The target was a Tsi6 family immunity protein from Capnocytophaga.

Target sequence: MYIPLERNLTRKYFRELLARAIELTEKEIEATPSLLIYKSILNQLYDINKRVVEEGRTFSNEEAHQRYTIGTIAIRYFDGYEGFEYADILTDISYGISKYSNIPES

Starting nanobody binder, numbered sequentially along the chain: QVQLQESGGGSVQPGGSLTLSCAASGYTDNIIKMGWFRQAPGKENEGVAAILTGIDLTTYADSVKGRFTISRDNAKDTVYLRMNSLKPEDTAIYYCASLTADGTGGYGYDYWGQGTQVTVSS

The two are predicted to dock like this:
């Protein structure tokens, strides 16, 4: 059951959303390998997992938005009028990058 | 270029069912999502349902959840809107829409069908 990250702002929940986004994006690539936008999203999600989660790198909001575009991609392609949960998850991950090191584990 | 053709509209009594179809043709290989919108007389366009073309992830307006189902034919570029438990408030022109990977457009979609009328009345 999806809830917005701001309602459960913890490192554990951020990792759960990140894992869910990776899973969904991998499935999209398998189903539609010609749609390069999903490869761009997946590369960024892997990089976030490596830098933020595994290595503990801290990013300011400005640095995060310069390095990662998944929030912008979510708005452009998936947040139109209808509001896909996938888009909500991507924007939550974008929001959480700069907060991860400074929020509780659970 | 993508062309969208709706079909399946008509008149039905309250509680009835209809299934709308939307066939896409042209350069369909890079369509990211397809959706259904509706416009009742004197009202703005309202998003009804949408589907991502990969693993068929779906979303619905609150007013139709549990009554309407969007689905896609994997062998064809066709999207369906199965409408059950229809109410007079569902009366509208229903439009199919699509977004391509390099596109921009109103309400987040770059190609639109001509619409099909759905009327729910006694």
């Amino acid at each position: 059951m999806y809830i917005p990250l701001e309602r459960n702002l913890t490192r554990k929940y951020f990792r759960e959303l990140l894992a869910r986004a990776i899973e969904l994006t991998e499935k999209e690539i398998e189903a539609t390998p010609s749609l390069l936008i999903y490869k761009s999203i997946l590369n960024q999600l892997y990089d976030i997992n490596k830098r933020v989660v595994e290595e503990g790198r801290t990013f300011s909001n400005e640095e995060a938005h310069q390095r990662y575009t998944i929030g912008t991609i979510a708005i452009r392609y998936f947040d139109g009028y209808e509001g896909f949960e996938y888009a909500d998850i991507l924007t939550d991950i974008s929001y959480g990058i700069s907060k991860y090191s400074n929020i509780p584990e659970s | 270029q993508v062309q969208l053709q709706e079909s399946g509209g008509g008149s039905v009594q309250p509680g009835g069912s209809l299934t709308l179809s939307c066939a896409a043709s042209g350069y369909t290989d890079n369509i990211i999502k397809m959706g259904w919108f509706r416009q009742a007389p004197g009202k703005e366009n309202e998003g009804v349902a949408a589907i991502l073309t990969g693993i068929d992830l779906t979303t619905y307006a609150d007013s139709v959840k549990g009554r309407f189902t969007i689905s896609r034919d994997n062998a064809k570029d066709t999207v369906y809107l199965r409408m059950n438990s229809l109410k007079p408030e569902d009366t509208a022109i229903y439009y199919c829409a699509s977004l391509t990977a390099d596109g921009t457009g109103g309400y987040g979609y770059d190609y639109w069908g001509q619409g099909t009328q759905v009327t729910v009345s006694s």

All structures and binding effects described here are model predictions, not laboratory measurements.

## Design 1

The swaps p.Ile31Thr + p.Ala101Val were predicted to strengthen binding relative to the starting nanobody. In CDR3, Val101 kept alanine's backbone hydrogen bond to target Tyr77 and added nonpolar contact with that residue and target Ile37. In CDR1, position 31 only grazed target Leu35, before and after. Binder Asp29 also gained a backbone hydrogen bond to target Ser34, while binder Ile32 and Lys33 reached target Tyr38 and Phe84, respectively. Valine's fit against a hydrophobic patch was the likelier cause, although neither swap was isolated. This design became the parent sequence, the best so far and the basis for further swaps.

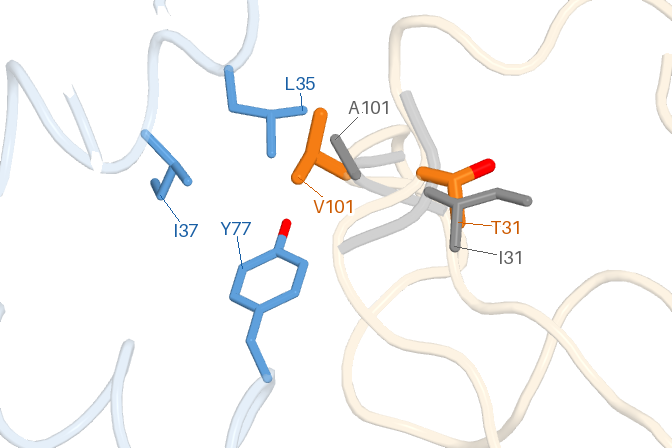
The p.Ile31Thr + p.Ala101Val swaps, with old side chains in gray, new ones in orange and target Leu35, Ile37 and Tyr77 in blue. Throughout, dashed lines are the polar contacts of just the one model drawn; some don't hold up in repeat predictions, and the text doesn't count them.

## Design 2

With p.Leu52Met, computed binding went up. Leucine at this CDR2 position had rested against target Phe78 and Phe84; methionine retained both and extended to target Tyr38 and Tyr86. Its longer, flexible side chain apparently suited this aromatic cluster, outweighing the loss of binder Lys33's contact with target Phe84. The swap entered the parent sequence.

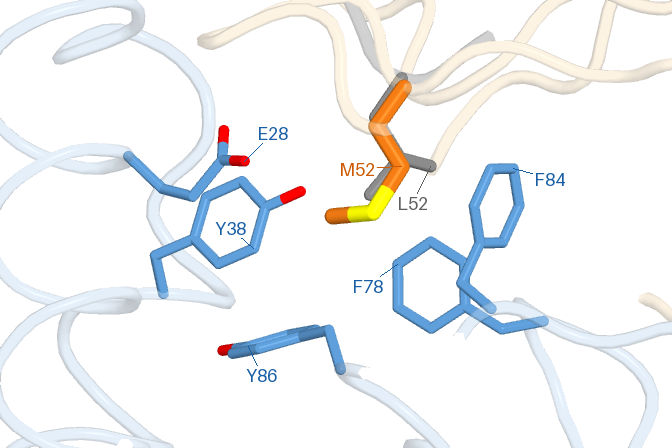
The p.Leu52Met swap among target Glu28, Tyr38, Phe78, Phe84 and Tyr86.

## Design 3

The predicted effect of p.Met52Asn + p.Val101Met was strongly negative. No reliable binding arrangement emerged, so new contacts could not be assigned. Short, polar asparagine was probably a poor substitute for methionine among the target's aromatic rings, and Met101 may have been too long for valine's place beside target Ile37 and Tyr77. Neither swap was kept.

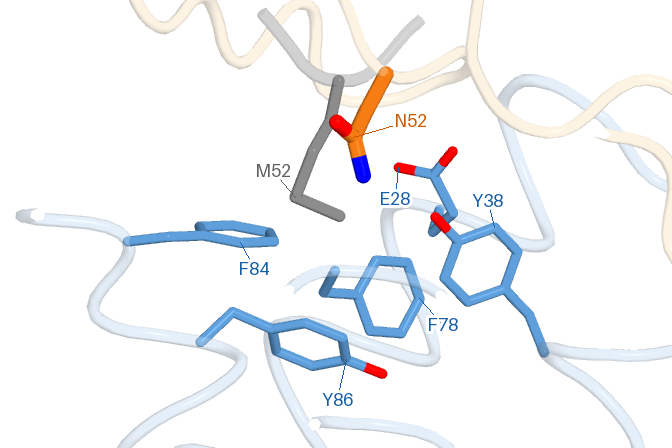
The p.Met52Asn swap with target Glu28, Tyr38, Phe78, Phe84 and Tyr86.

## Design 4

Computed binding fell sharply with p.Asn30Val + p.Leu57Asn, and the nanobody could not be placed with confidence. Asn30 in CDR1 had only brushed target Leu35, and Leu57 in CDR2 had lain lightly against target Leu24, Glu28, Phe84 and Tyr86. Leucine may have sheltered that largely nonpolar surface, but such slight contacts did not account for the size of the loss. The parent sequence was retained.

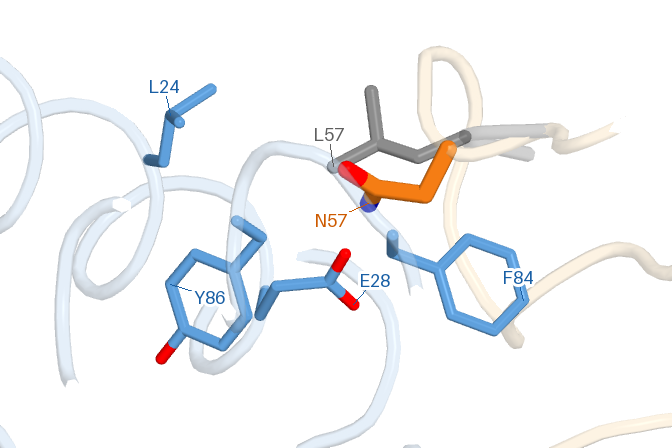
The p.Leu57Asn swap, laid onto the parent's pose, near target Leu24, Glu28, Phe84 and Tyr86.

## Design 5

The pair p.Val101Leu + p.Tyr107Thr was predicted to weaken binding and was dropped. Leu101 touched target Leu35 as well as Ile37 and Tyr77, but binder Ile32 lost contact with target Tyr38. Also in CDR3, threonine gave up Tyr107's marginal contact with target Ile75. The larger leucine may have displaced CDR1, or the tyrosine may have supported CDR3.

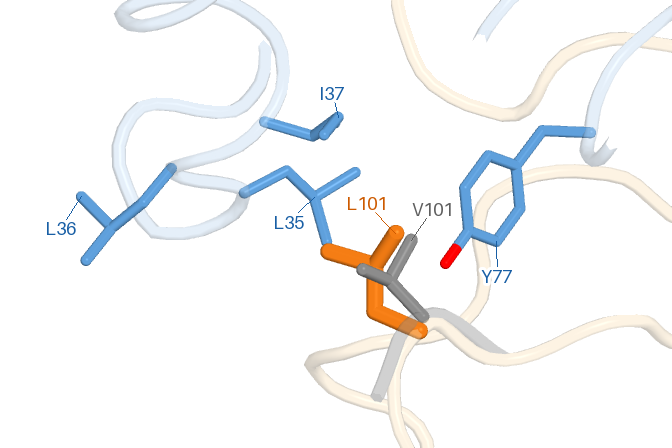
The p.Val101Leu swap beside target Leu35, Leu36, Ile37 and Tyr77.

## Design 6

Computed binding was essentially unchanged by p.Gly105Trp. This CDR3 glycine had made no lasting contact with the target, whereas tryptophan lay against target Arg76. Aromatic rings can pair favorably with arginine, but any benefit at this probably exposed edge appeared negligible. The parent sequence kept glycine.

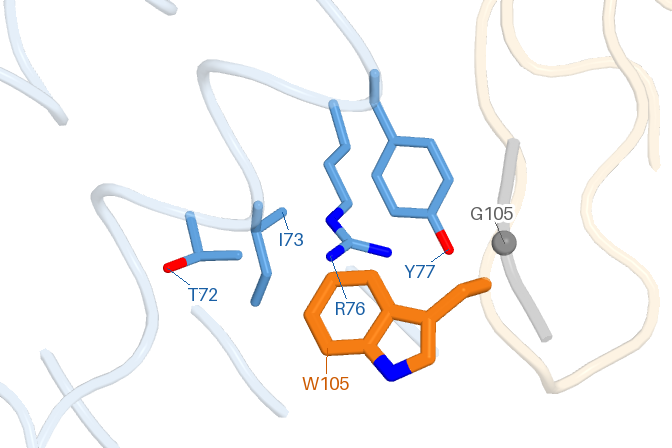
The p.Gly105Trp swap near target Thr72, Ile73, Arg76 and Tyr77.

## Design 7

Together, p.Ala50Asp + p.Thr59Asp were predicted to weaken binding greatly, leaving no dependable model of the complex. Both original CDR2 residues had contacted target Phe84, and Thr59 had hydrogen-bonded to the backbone of target Glu82 and Gly83. Negative charges were plausibly unwelcome beside an aromatic ring and a glutamate. The pair was discarded.

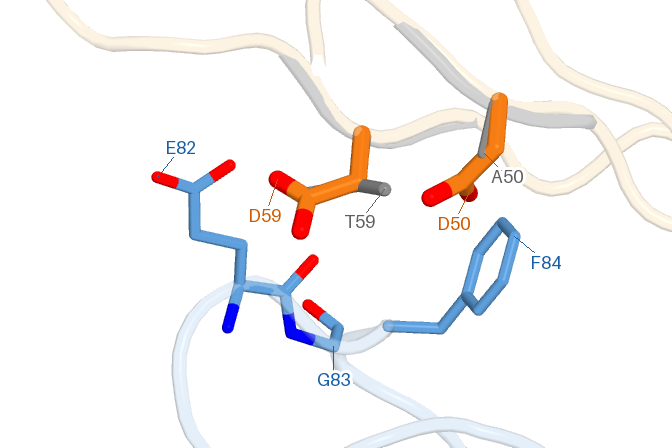
The p.Ala50Asp + p.Thr59Asp swaps, laid onto the parent's pose, by target Glu82, Gly83 and Phe84.

## Design 8

For p.Lys33Leu + p.Thr104Phe, the predicted effect was large and negative. Lys33 in CDR1 had donated a hydrogen bond to the backbone of target Tyr77, which a leucine side chain cannot do. Thr104 in CDR3 had merely skimmed target Arg76. Losing the lysine was the more evident explanation, but the variant's placement was uncertain and phenylalanine could have contributed. Both swaps were set aside.

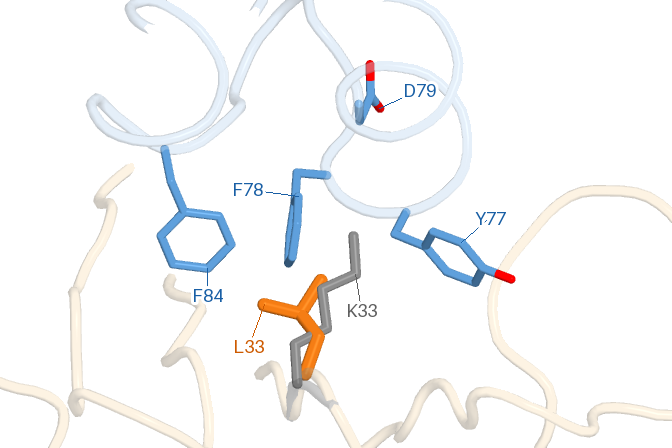
The p.Lys33Leu swap, laid onto the parent's pose, with target Tyr77, Phe78, Asp79 and Phe84.

## Design 9

The single swap p.Ile55Lys sent computed binding far down and was not adopted. Ile55 in CDR2 had leaned on Lys27 and Glu28 of a target helix and formed a backbone hydrogen bond to the latter. Lysine yielded no trustworthy pose, perhaps because it replaced a branched nonpolar group with a positive charge near target Lys27.

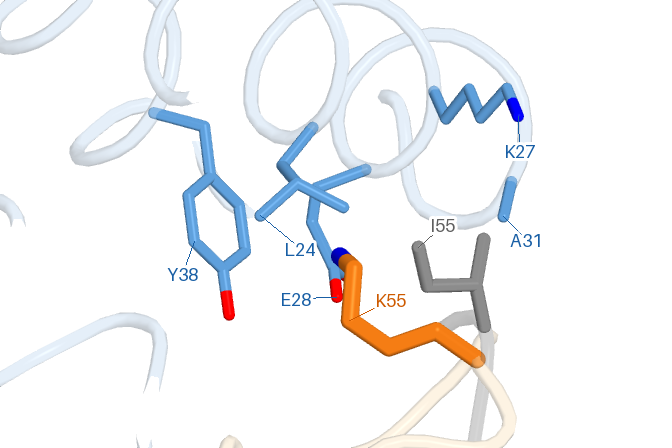
The p.Ile55Lys swap, laid onto the parent's pose, near target Leu24, Lys27, Glu28, Ala31 and Tyr38.

## Design 10

The combination p.Asn30Leu + p.Ile55Val was predicted to strengthen binding. Leu30 settled against target Leu35, which asparagine had only grazed. Val55 gave up isoleucine's close fit against target Glu28 but preserved the backbone hydrogen bond to it and the contact with target Lys27. Binder Gly103 also regained a backbone hydrogen bond to target Arg76. The leucine pairing offered a plausible hydrophobic gain, though the swaps were not separated. Both joined the parent sequence.

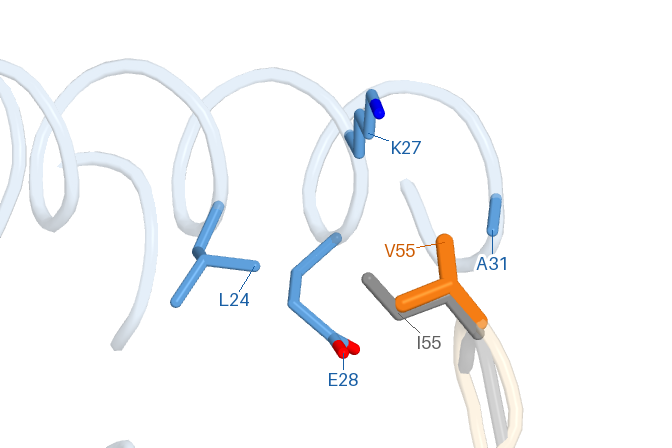
The p.Ile55Val swap beside target Leu24, Lys27, Glu28 and Ala31.

## Design 11

With p.Gly54Tyr + p.Val55Tyr, computed binding dropped steeply and no convincing complex formed. Both CDR2 positions had made backbone hydrogen bonds to target Glu28, and Val55 had also touched target Lys27. A loop lying so close to the helix probably lacked room for the bulky rings. The parent sequence stood.

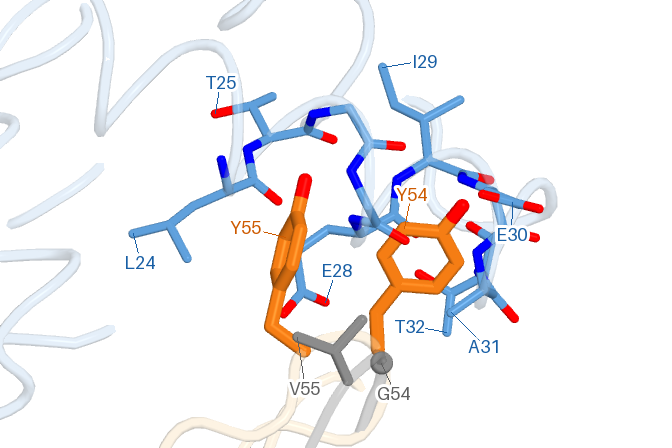
The p.Gly54Tyr + p.Val55Tyr swaps, laid onto the parent's pose, along target Leu24 through Thr32.

## Design 12

The predicted effect of p.Thr58Leu was strongly negative, and it was not kept. Threonine and leucine alike made only glancing contact with target Phe84 from this CDR2 position. Binder Ala50 gained contact with target Glu82, while binder Ile32 lost target Leu35. These small shifts did not explain so large a decline.

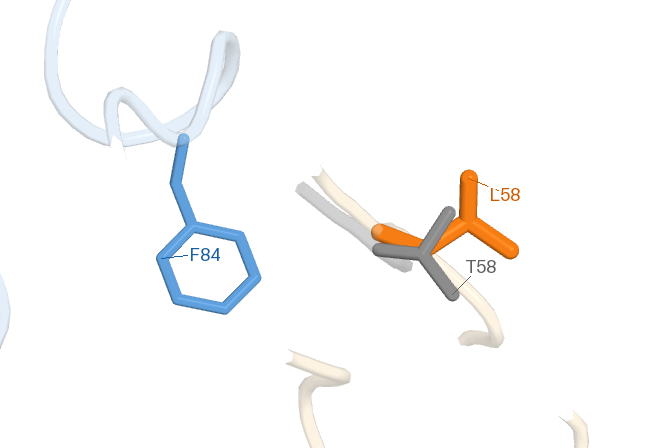
The p.Thr58Leu swap next to target Phe84.

## Design 13

The swaps p.Ile32Gly + p.Met52Gly were predicted to weaken binding severely and were discarded. In the parent sequence, Ile32 contacted target Leu35, Tyr38, Tyr77 and Phe78, while Met52 now contacted target Glu28, Phe78, Phe84 and Tyr86. Removing both side chains presumably hollowed out the hydrophobic center of the interface, consistent with the absence of a well-defined pose.

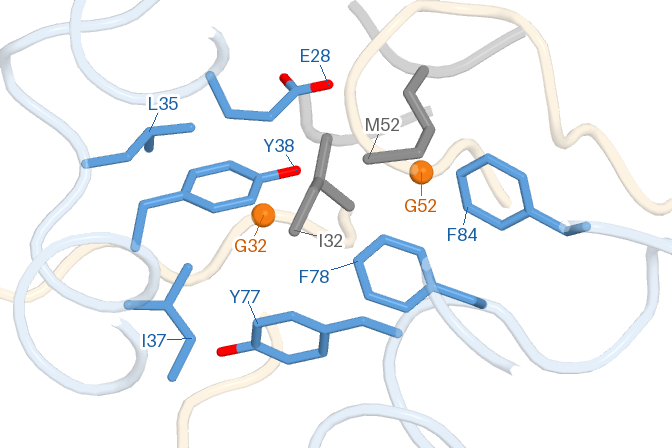
The p.Ile32Gly + p.Met52Gly swaps with target Glu28, Leu35, Ile37, Tyr38, Tyr77, Phe78 and Phe84.

## Design 14

On its own, p.Met52Asn lowered computed binding drastically, so methionine stayed. The nanobody again had no reliable placement, suggesting that a small amide could not replace methionine against target Phe78, Phe84 and Tyr86. This swap could therefore have sufficed for the loss in design 3, leaving the effect of p.Val101Met unresolved.

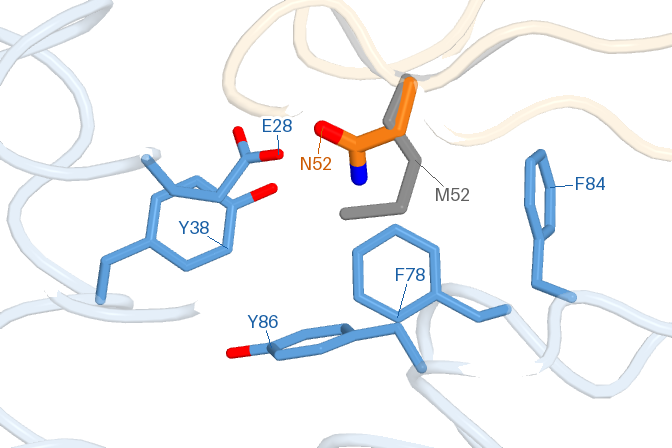
The p.Met52Asn swap, laid onto the parent's pose, among target Glu28, Tyr38, Phe78, Phe84 and Tyr86.

## Design 15

A large negative effect was predicted for p.Gly54Asn, which was not carried forward. Glycine's backbone had hydrogen-bonded to target Glu28, whereas the variant could not be positioned reliably. Taken with design 11, this suggested that even a modest side chain crowded the target helix or disturbed the CDR2 turn.

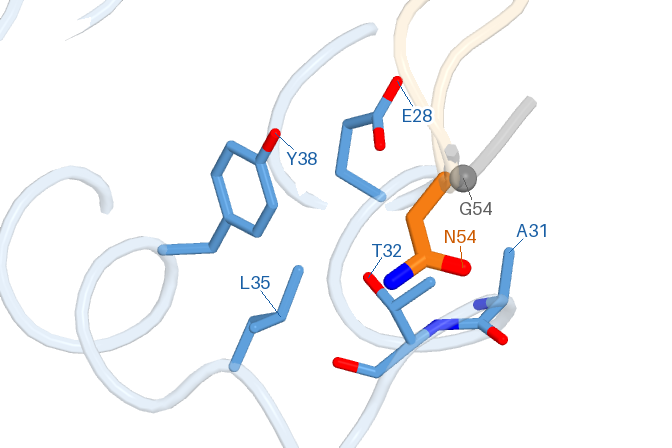
The p.Gly54Asn swap, laid onto the parent's pose, near target Glu28, Ala31, Thr32, Leu35 and Tyr38.

## Design 16

Computed binding went down substantially with p.Thr58Tyr, and threonine was retained. Contact with target Phe84 remained marginal; binder Thr53 gained target Thr32, and binder Ile32 lost target Tyr38. As with leucine, the contacts explained little. Threonine, which favors β-strands, may instead have helped shape the base of CDR2.

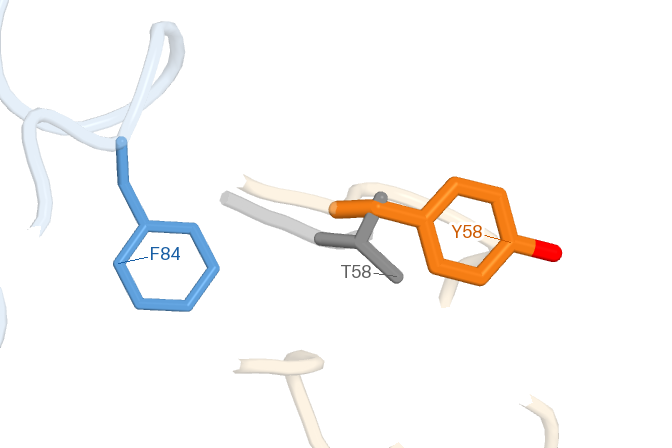
The p.Thr58Tyr swap next to target Phe84.

## Design 17

The pair p.Thr59Phe + p.Gly103Leu was predicted to weaken binding markedly and gave no credible pose. Phenylalanine lacked the hydroxyl with which Thr59 had bonded to the backbone of target Glu82 and Gly83. Leucine in CDR3 may also have hindered the close approach that let Gly103 hydrogen-bond to target Arg76. Neither swap was isolated or kept.

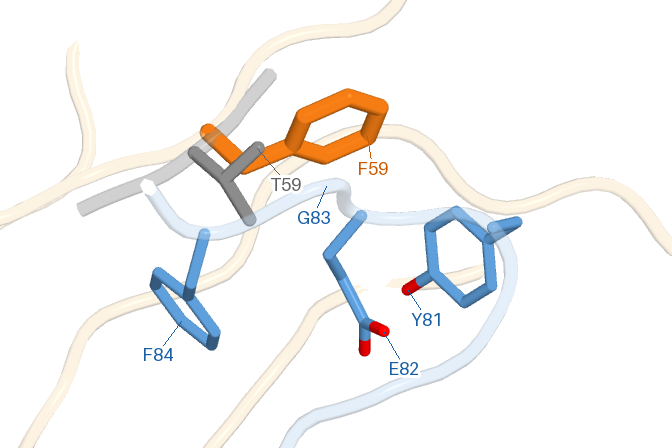
The p.Thr59Phe swap by target Tyr81, Glu82, Gly83 and Phe84.

## Design 18

With p.Thr31Ile + p.Met52Arg, the predicted effect was heavily negative, and the binding arrangement became uncertain. Position 31, peripheral to target Leu35, merely reverted to its starting residue. Arginine was thus the likelier cause, since it put a charge where methionine had met target Phe78, Phe84 and Tyr86, albeit near target Glu28. The parent sequence was unchanged.

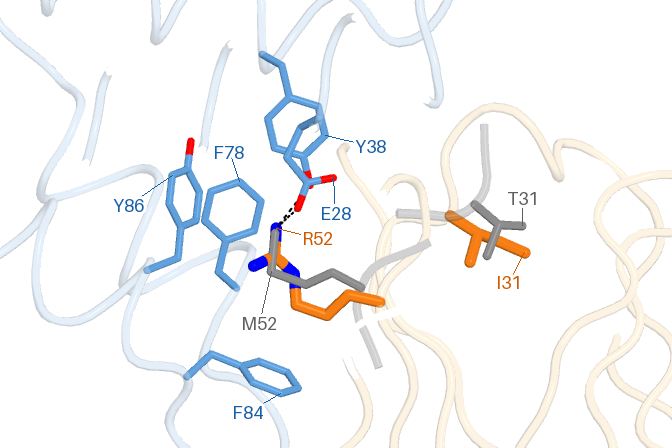
The p.Thr31Ile + p.Met52Arg swaps with target Glu28, Tyr38, Phe78, Phe84 and Tyr86.

## Final sequence and target preferences

Design 10 was the best overall, carrying p.Asn30Leu + p.Thr31 in CDR1 (the latter from p.Ile31Thr), p.Leu52Met + p.Ile55Val in CDR2 and p.Ala101Val in CDR3. Its interface was modelled with confidence, and its predicted binding was far stronger than the starting nanobody's.

Final sequence: QVQLQESGGGSVQPGGSLTLSCAASGYTDLTIKMGWFRQAPGKENEGVAAIMTGVDLTTYADSVKGRFTISRDNAKDTVYLRMNSLKPEDTAIYYCASLTVDGTGGYGYDYWGQGTQVTVSS

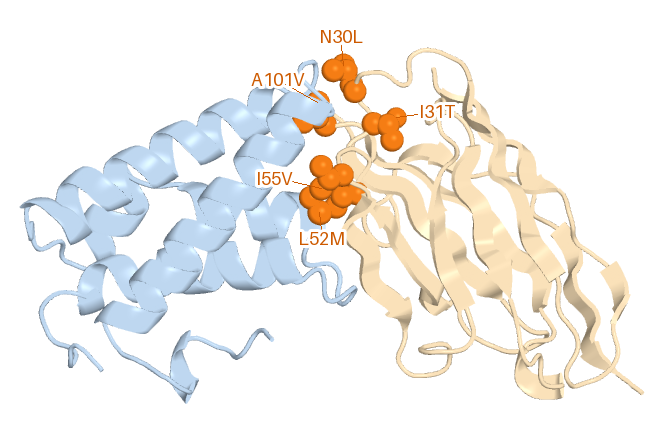
The final complex, with the target in pale blue, the binder in pale orange and side chains that differ from the start as orange spheres.

The predictions favored medium-sized nonpolar side chains against the target's hydrophobic face. Binder Ile32 and Met52 together covered target Tyr38, Tyr77, Phe78, Phe84 and Tyr86, with methionine preferred to leucine. Binder Leu30 met target Leu35, Val101 met target Ile37 and Tyr77, and Leu99 added cover for target Tyr77.

Around this center, the favored design kept specific polar partners. Binder Lys33 bonded to the backbone of target Tyr77 and formed a salt bridge with target Glu82, which also accepted a hydrogen bond from binder Tyr109. Binder Thr59 held the backbone of target Glu82 and Gly83. Glycine at binder position 54 and a compact, branched residue at 55 suited backbone bonding to target Glu28, while the backbones of binder Asp29 and Gly103 engaged target Ser34 and Arg76.

On the binder, the predictions argued against asparagine at 52 or 54, lysine at 55, and leucine or tyrosine at 58. Less certainly, because the swaps came in pairs, they disfavored glycine at 32 and 52, arginine at 52, acids at 50 and 59, rings at 54, 55 and 59, and the loss of Lys33 or Leu57.